Student: A phenylalanine on a strand of this target, a nuclear transport factor 2 family protein from Pseudomonadota, offers its ring to a 69-residue minibinder.

The target sequence is: MNTLTLPEPIAAYFAAEHNPEALAHCFTTQAVMKDDGRTCAGIDAIKSFMAEASAKYRATSVPFALEREDGFQLVRANVTGDFPGSPIALSYRFRLERGLIASLEITA

The starting binder is: STVTITVDLDEMKEFAYRQIDYIRKKATPDQGDVFEGLDEVQKVLDKAEDIETLEKINRVISVLLKEVN

Computed backbone of the complex, before any changes:
């Protein structure tokens, strides 16, 4: 087996995928998340979006790569879930501030 | 601080094979370049034994997937 080393809040994001309260602790209070054309601003919106997505798709996301680029952490993860086009690898573009996620954009 | 996680290479390979199968089913007969690309990436995948090679395979698969979606 190989290993992947992630900043703590990013590792926590993937570990808490189906736990909205734990997931919210990974973000700054004013964080912005973009996924599938939707933008969620602030912790409350992010919690609601992630809870909705978890209930609908029950997706499992397994990170396998990290690149650092111009102040961003670019993570690739293999995603399997109850959605058309599963399984699919997705790109997670994280920006961190003070050890927390300040922004996240998820794209194919 | 950082956290180190284990990446299961066999699971990554199985995931990649499933994506190849999906693309092969979605591609139309006139997309010969896609079929050729799938054959080539599968040869590399068959022998892949490290995460760096699997990352490159993942990127190629993603390009091919866009061609059929």
């Amino acid at each position: 087996m190989n290993t992947l080393t992630l900043p703590e809040p990013i590792a926590a994001y993937f570990a808490a995928e189906h736990n909205p309260e734990a997931l919210a602790h990974c973000f700054t209070t004013q964080a912005v998340m973009k996924d599938d054309g939707r933008t969620c601003a602030g912790i409350d919106a992010i919690k609601s979006f992630m809870a909705e997505a978890s209930a609908k798709y029950r997706a499992t996301s397994v990170p396998f790569a990290l690149e650092r680029e111009d102040g961003f952490q670019l993570v690739r993860a293999n995603v399997t879930g109850d959605f058309p086009g599963s399984p699919i690898a997705l790109s997670y573009r994280f920006r961190l501030e003070r050890g927390l996620i300040a922004s996240l954009e998820i794209t194919a | 601080s950082t956290v180190t996680i284990t990446v299961d290479l066999d699971e990554m390979k199985e995931f990649a094979y499933r994506q190849i199968d999906y693309i092969r089913k979605k591609a139309t007969p006139d997309q010969g370049d896609v079929f050729e690309g799938l054959d080539e990436v599968q040869k590399v995948l068959d022998k892949a034994e490290d995460i760096e090679t699997l990352e490159k395979i993942n990127r190629v698969i993603s390009v091919l997937l866009k061609e059929v979606n």

How do they fit together?

Tutor: All the structures and binding outcomes here are computational predictions, with no measurement behind them. That ring is target F64, surrounded by binder V7, M12, E55 and N58. The binder's first strand and its flanking loops pair through backbone hydrogen bonds with target N2, L4, L6 and E8. Its first helix lies against target N78 and P87, while its third reaches target E67, R76 and I88. This design is our initial running best, and each mutant is built on and compared with whichever design holds that place.

Student: What does V3->Q do in the binder's strand?

Tutor: Predicted affinity falls. Valine rests against target E8 and A11. Glutamine keeps the A11 contact and the backbone bond to target L6, but loses E8, and binder F15 loses touch with target V79. A compact, strand-favoring side chain probably fits here better than a long polar one.

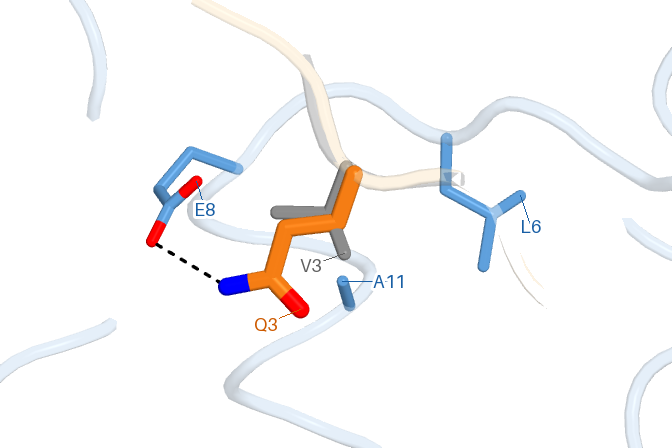
V3->Q beside target L6, E8 and A11, with the old side chain gray, the new one orange and target residues blue. Only one of the repeated predictions is pictured each time, with dashes for its possible hydrogen bonds; the text follows the consensus of the predictions, so the two can differ.

Student: How about I5->N, D8->L and E55->D together?

Tutor: That mutant ranks far lower, and cannot be placed reliably on the target. Beforehand, binder I5 pairs with target L4, E55 lies against target F64 and A65, and D8 has no lasting contact. Lost packing could matter, but this mutant cannot separate the three effects.

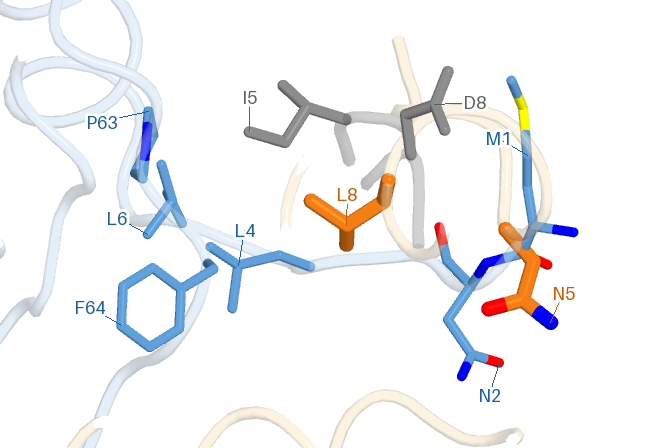
I5->N and D8->L, overlaid on the earlier pose, near target M1, N2, L4, L6, P63 and F64.

Student: And T6->I, in the strand?

Tutor: Predicted binding is essentially unchanged. Either side chain only grazes target N2 and T3, so the extra hydrocarbon seems to have little to cover. Binder V7 gains a contact with target T3, but the mutation is not kept.

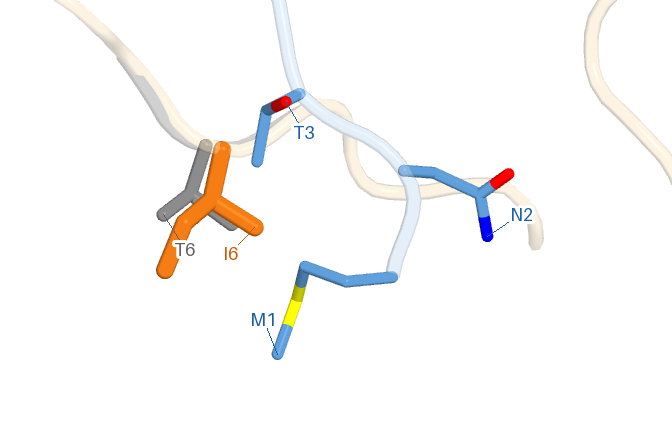
T6->I near target M1, N2 and T3.

Student: What happens with D8->L alone?

Tutor: The modelled interaction gets much weaker, with no dependable binding arrangement. This loop aspartate has no steady target partner, so contacts don't explain it. It may shape the turn into the first helix, as aspartates often do. This mutation could by itself account for the earlier triple's fall, though that doesn't clear its companions.

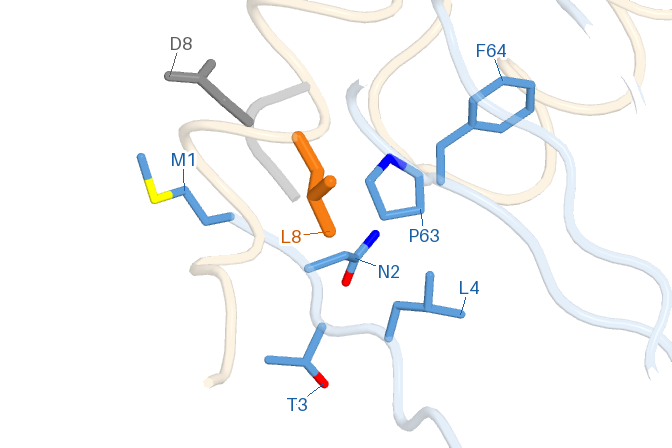
D8->L, overlaid on the earlier pose, near target M1 through L4, P63 and F64.

Student: What about V3->A with Q19->M and D50->E?

Tutor: Predicted binding is greatly reduced, and the binder's placement becomes uncertain. Alanine trims the side chain that meets target E8 and A11. Binder Q19, in the first helix, only brushes target P87 through A89, and loop residue D50 has no stable contact. That makes position 3 a plausible suspect, without isolating it.

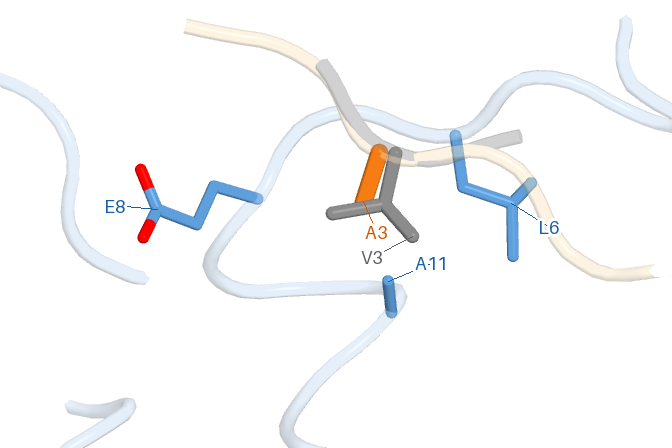
V3->A with target L6, E8 and A11.

Student: How does L65->R fare in the third helix?

Tutor: Predicted affinity rises sharply, making this the running best. Leucine simply leans on target I88. Arginine preserves that contact and adds hydrogen bonds to the backbone of target G85 and P87. Exposed carbonyls in a loop are natural partners for its guanidinium group, which likely explains the gain. Binder F15 also picks up target T80, and binder Q19 settles against target P87.

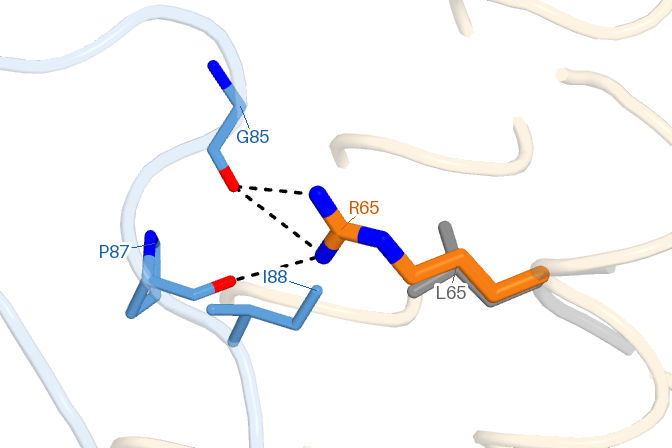
L65->R beside target G85, P87 and I88.

Student: With R65 carried forward, what do T6->L, R18->F and I51->N do?

Tutor: Together they are expected to hurt. Binder L6 now touches target M1, F18 meets target P87 as the arginine did, and N51 rests on target N2, where isoleucine only skimmed N2 and F64. Binder F15 loses target T80. These contacts give no clear cause, although asparagine's poor helix propensity might unsettle the third helix.

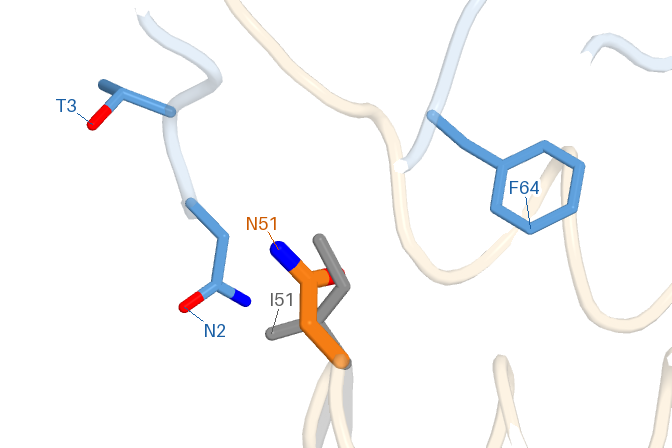
I51->N near target N2, T3 and F64.

Student: Does T2->S matter?

Tutor: It ranks about the same, so threonine stays. Its packing against target T5 and L6 gives way to glancing contacts, suggesting that the methyl group at this end of the strand contributes little.

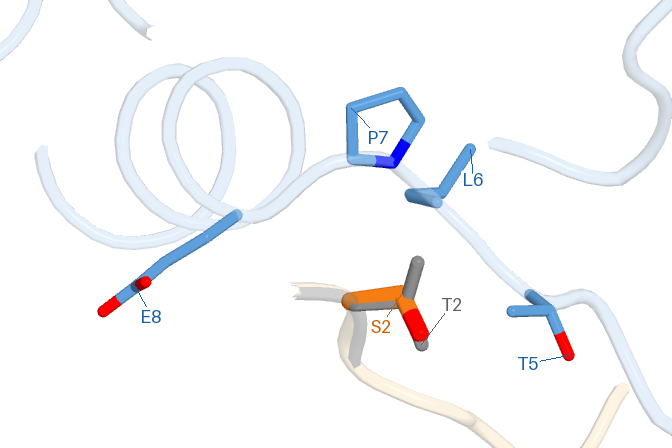
T2->S alongside target T5, L6, P7 and E8.

Student: Suppose V3->I, I5->Y and S62->G come together?

Tutor: Predicted affinity drops steeply. Both strand residues keep their backbone bonds, and I3 retains valine's contacts, while Y5 shifts its packing from target L4 to L6 and A11. In the third helix, glycine removes serine's hydrogen bond to target R76 and may loosen the helix too. Either that or crowding along the strand could be responsible.

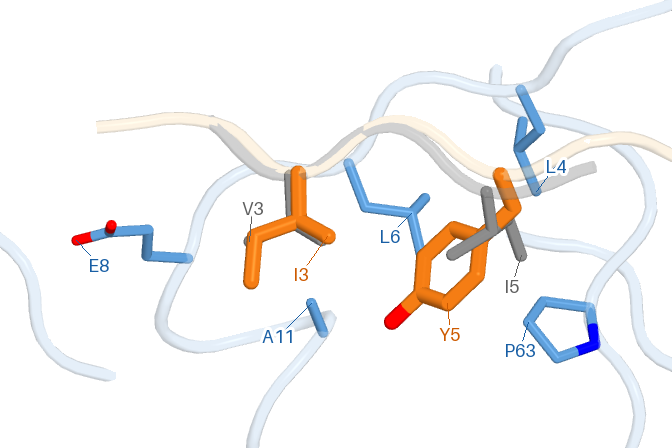
V3->I and I5->Y among target L4, L6, E8, A11 and P63.

Student: What about F15->I in the first helix?

Tutor: Predicted binding is improved, and I15 joins R65 in the running best. Phenylalanine touches target N78, T80 and P87, whereas isoleucine touches only N78 and P87. No added contact explains the gain, but a smaller hydrophobic side chain may let the helix sit more comfortably.

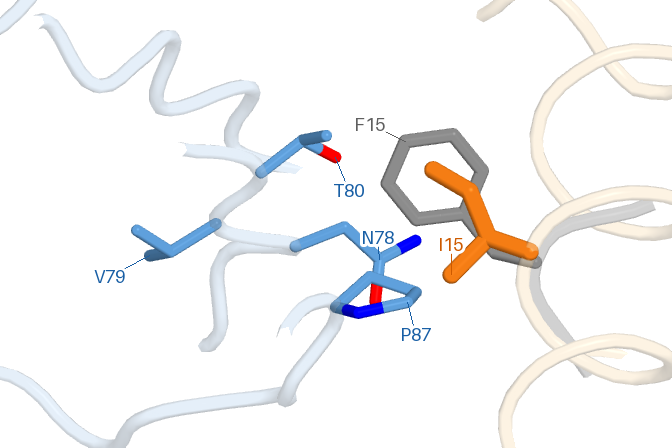
F15->I facing target N78, V79, T80 and P87.

Student: And Q42->E in the second helix?

Tutor: The modelled interaction holds steady. Neither residue makes a lasting contact with the target, so the new charge presumably goes unnoticed there. Glutamine is retained.

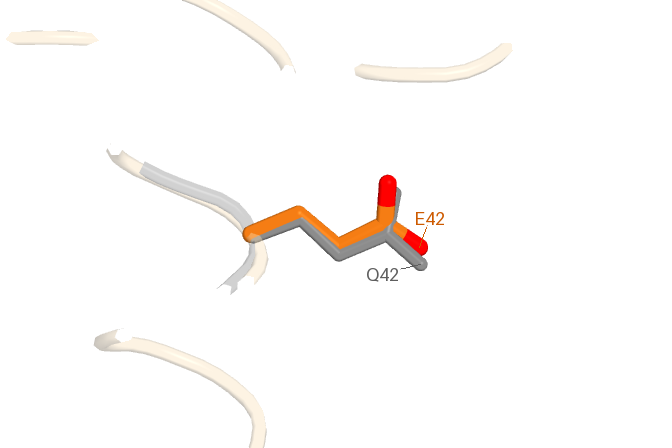
Q42->E, with no target residue near enough to draw.

Student: How do S1->E, V3->Y and I15->Q turn out?

Tutor: The mutant ranks much lower. Binder E1 keeps the backbone bond to target E8 but loses serine's additional hydrogen bond to it. Y3 loses its packing against E8, and binder T2 slips off target L6. Q15 actually adds hydrogen bonds to target N78 and T80, but burying a polar group means giving up water, so such bonds need not pay. The blame can't be assigned to one mutation.

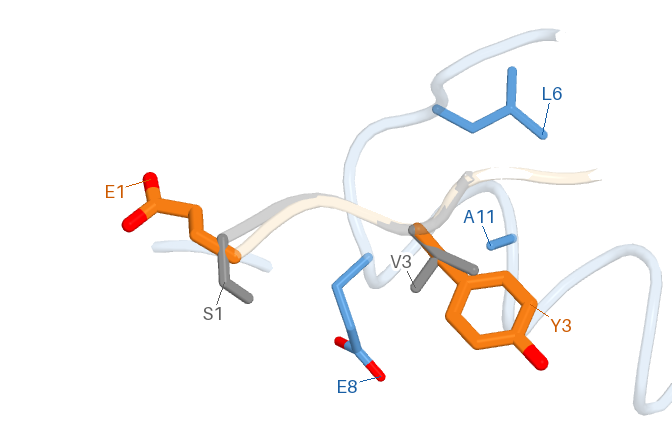
V3->Y and S1->E near target L6, E8 and A11.

Student: What follows from R65->F?

Tutor: The modelled interaction becomes far weaker. Phenylalanine still lies against target I88 but cannot donate hydrogen bonds to the backbone of G85 and P87. Since leucine also ranks far below arginine, hydrophobic contact alone appears insufficient at this loop.

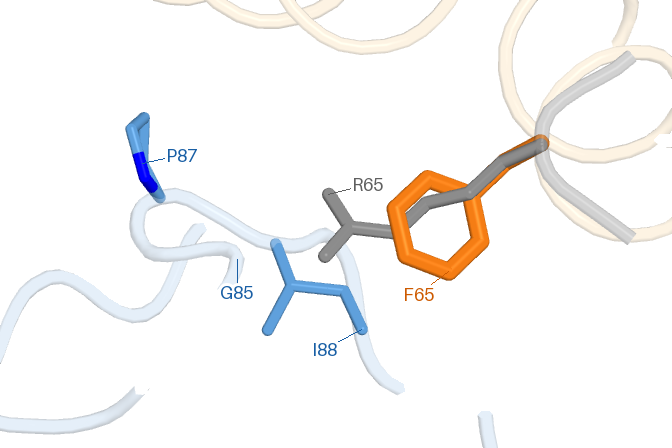
R65->F beside target G85, P87 and I88.

Student: What about I51->L, E55->K and N58->S, all in the third helix?

Tutor: Predicted affinity rises, and all three enter the running best. L51 makes firmer contact with target N2, and K55 covers target F64 and A65 as glutamate did. S58 preserves asparagine's contacts with target F64 and R76, adding a hydrogen bond from its own backbone to R76. Elsewhere, binder Q19 bonds to target N78, and binder R59 comes against target R76 despite their like charges. The smaller serine may let the helix move closer, but the credit belongs to the set.

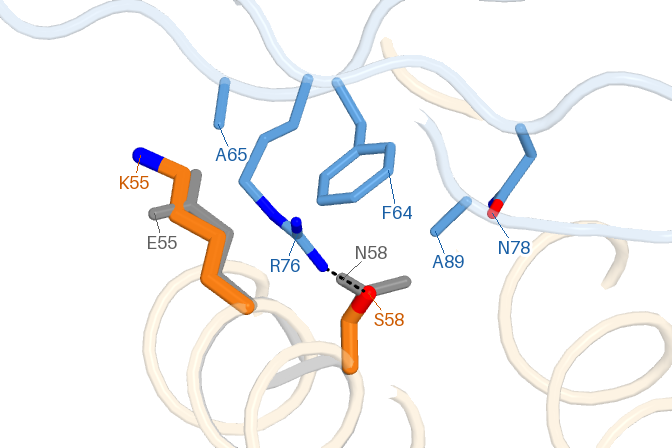
N58->S and E55->K with target F64, A65, R76, N78 and A89.

Student: On that background, what does T2->I do?

Tutor: Predicted affinity stays level, and the mutation is left behind. Isoleucine holds on to target T5 but loses L6. As with serine, the side chain here seems to matter little.

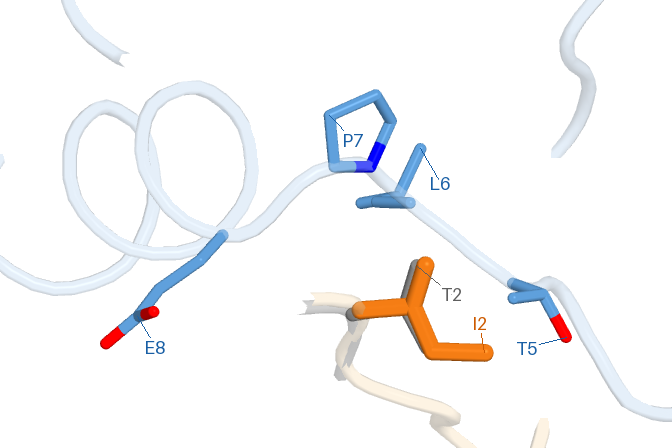
T2->I alongside target T5, L6, P7 and E8.

Student: And S1->E by itself?

Tutor: Predicted binding is about the same, so serine remains. The backbone bond to target E8 survives, and glutamate adds packing there while bringing two negative charges together. Those effects may cancel, or both may be small at a chain end. This points toward V3->Y or I15->Q as the trouble in their shared mutant.

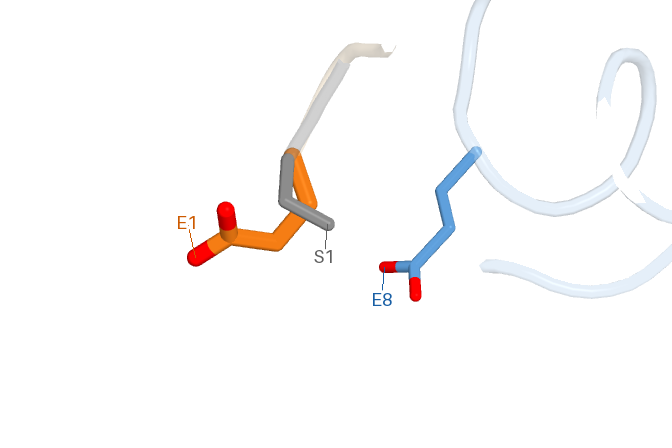
S1->E next to target E8.

Student: How do V7->A, I15->V and R65->K fare?

Tutor: Predicted binding is reduced. A7 keeps its backbone bond to target N2 but no longer reaches F64. V15 still meets target N78 and P87. K65 bonds to the backbone of target G85 and P87, yet loses arginine's packing against G85 and I88, and binder Q19 loses its bond to N78. Each side chain shrinks, so thinner packing is a reasonable explanation, with the individual shares unknown.

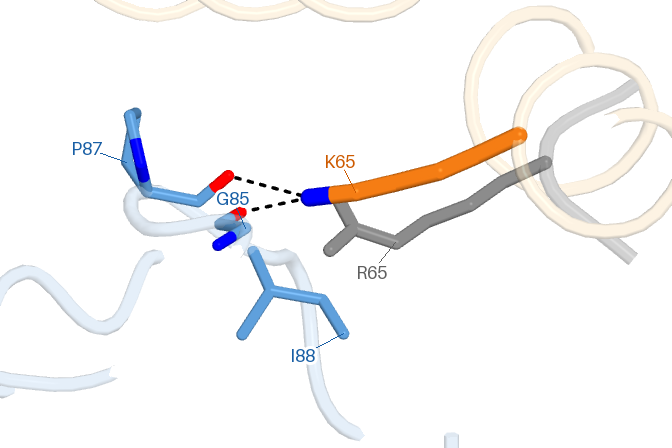
R65->K beside target G85, P87 and I88.

Student: What do I5->Y, T6->N and K55->R give?

Tutor: The ranking hardly moves, and none is kept. Y5 retains target L4 and also reaches L6 and P63, while binder N6 stays peripheral. R55 adds a hydrogen bond to the backbone of target F64, and the backbone of binder L51 bonds to target N2, but Q19 loses its bond to target N78. More contacts evidently need not raise predicted affinity. Tyrosine can be accommodated at position 5 in this setting, so the earlier fall may reflect S62->G or its combination with V3->I.

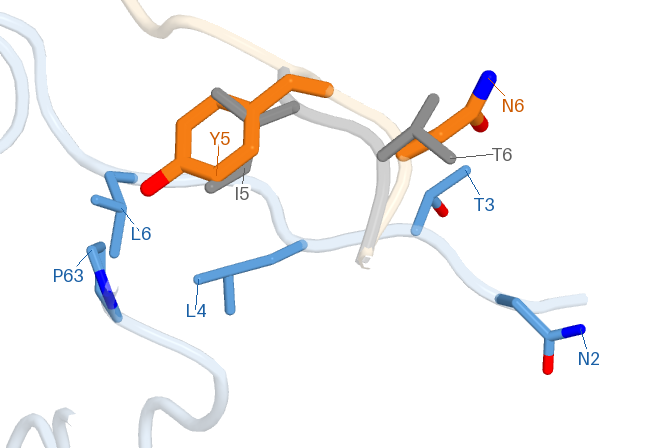
I5->Y and T6->N near target N2, T3, L4, L6 and P63.

Student: Which design ranks highest overall?

Tutor: The one carrying F15->I, I51->L, E55->K, N58->S and L65->R. It ranks far above the start, and its interface is predicted with confidence.

Its sequence is: STVTITVDLDEMKEIAYRQIDYIRKKATPDQGDVFEGLDEVQKVLDKAEDLETLKKISRVISVLRKEVN

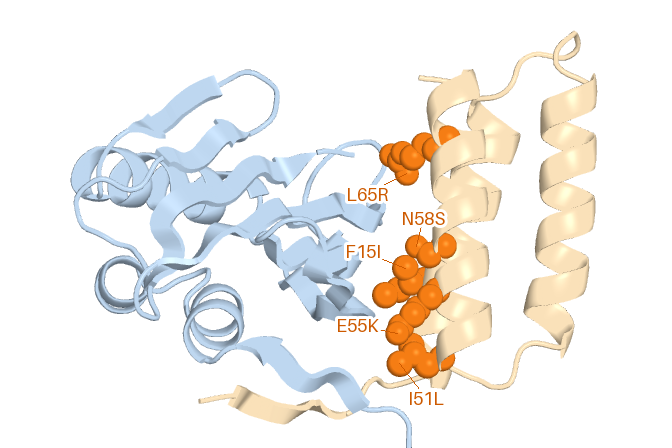
The final complex, with the target pale blue, the binder pale orange and side chains that differ from the start as orange spheres.

Student: So what does this target want from a binder?

Tutor: The predictions favor a strand paired with the target's N-terminal segment, with compact valine at binder position 3 and a hydrophobic residue at 5. Around target F64, they favor keeping the nonpolar cover of binder V7 and M12, along with L51, K55 and S58 as a set. The small polar side chains at 58 and 62 engage target R76, while binder R59 forms a salt bridge with target E67.

Near the target's P87 loop, isoleucine is preferred to phenylalanine at binder position 15. The clearest single predicted gain is arginine at 65, which both packs against the target and donates hydrogen bonds to that loop's backbone.

Binder positions 1, 2, 6 and 42 tolerate the single mutations tried. The predictions argue against glutamine at 3, a purely hydrophobic residue at 65, and shrinking 7, 15 and 65 together. They also favor keeping aspartate over leucine at 8, even though it has no steady contact with the target.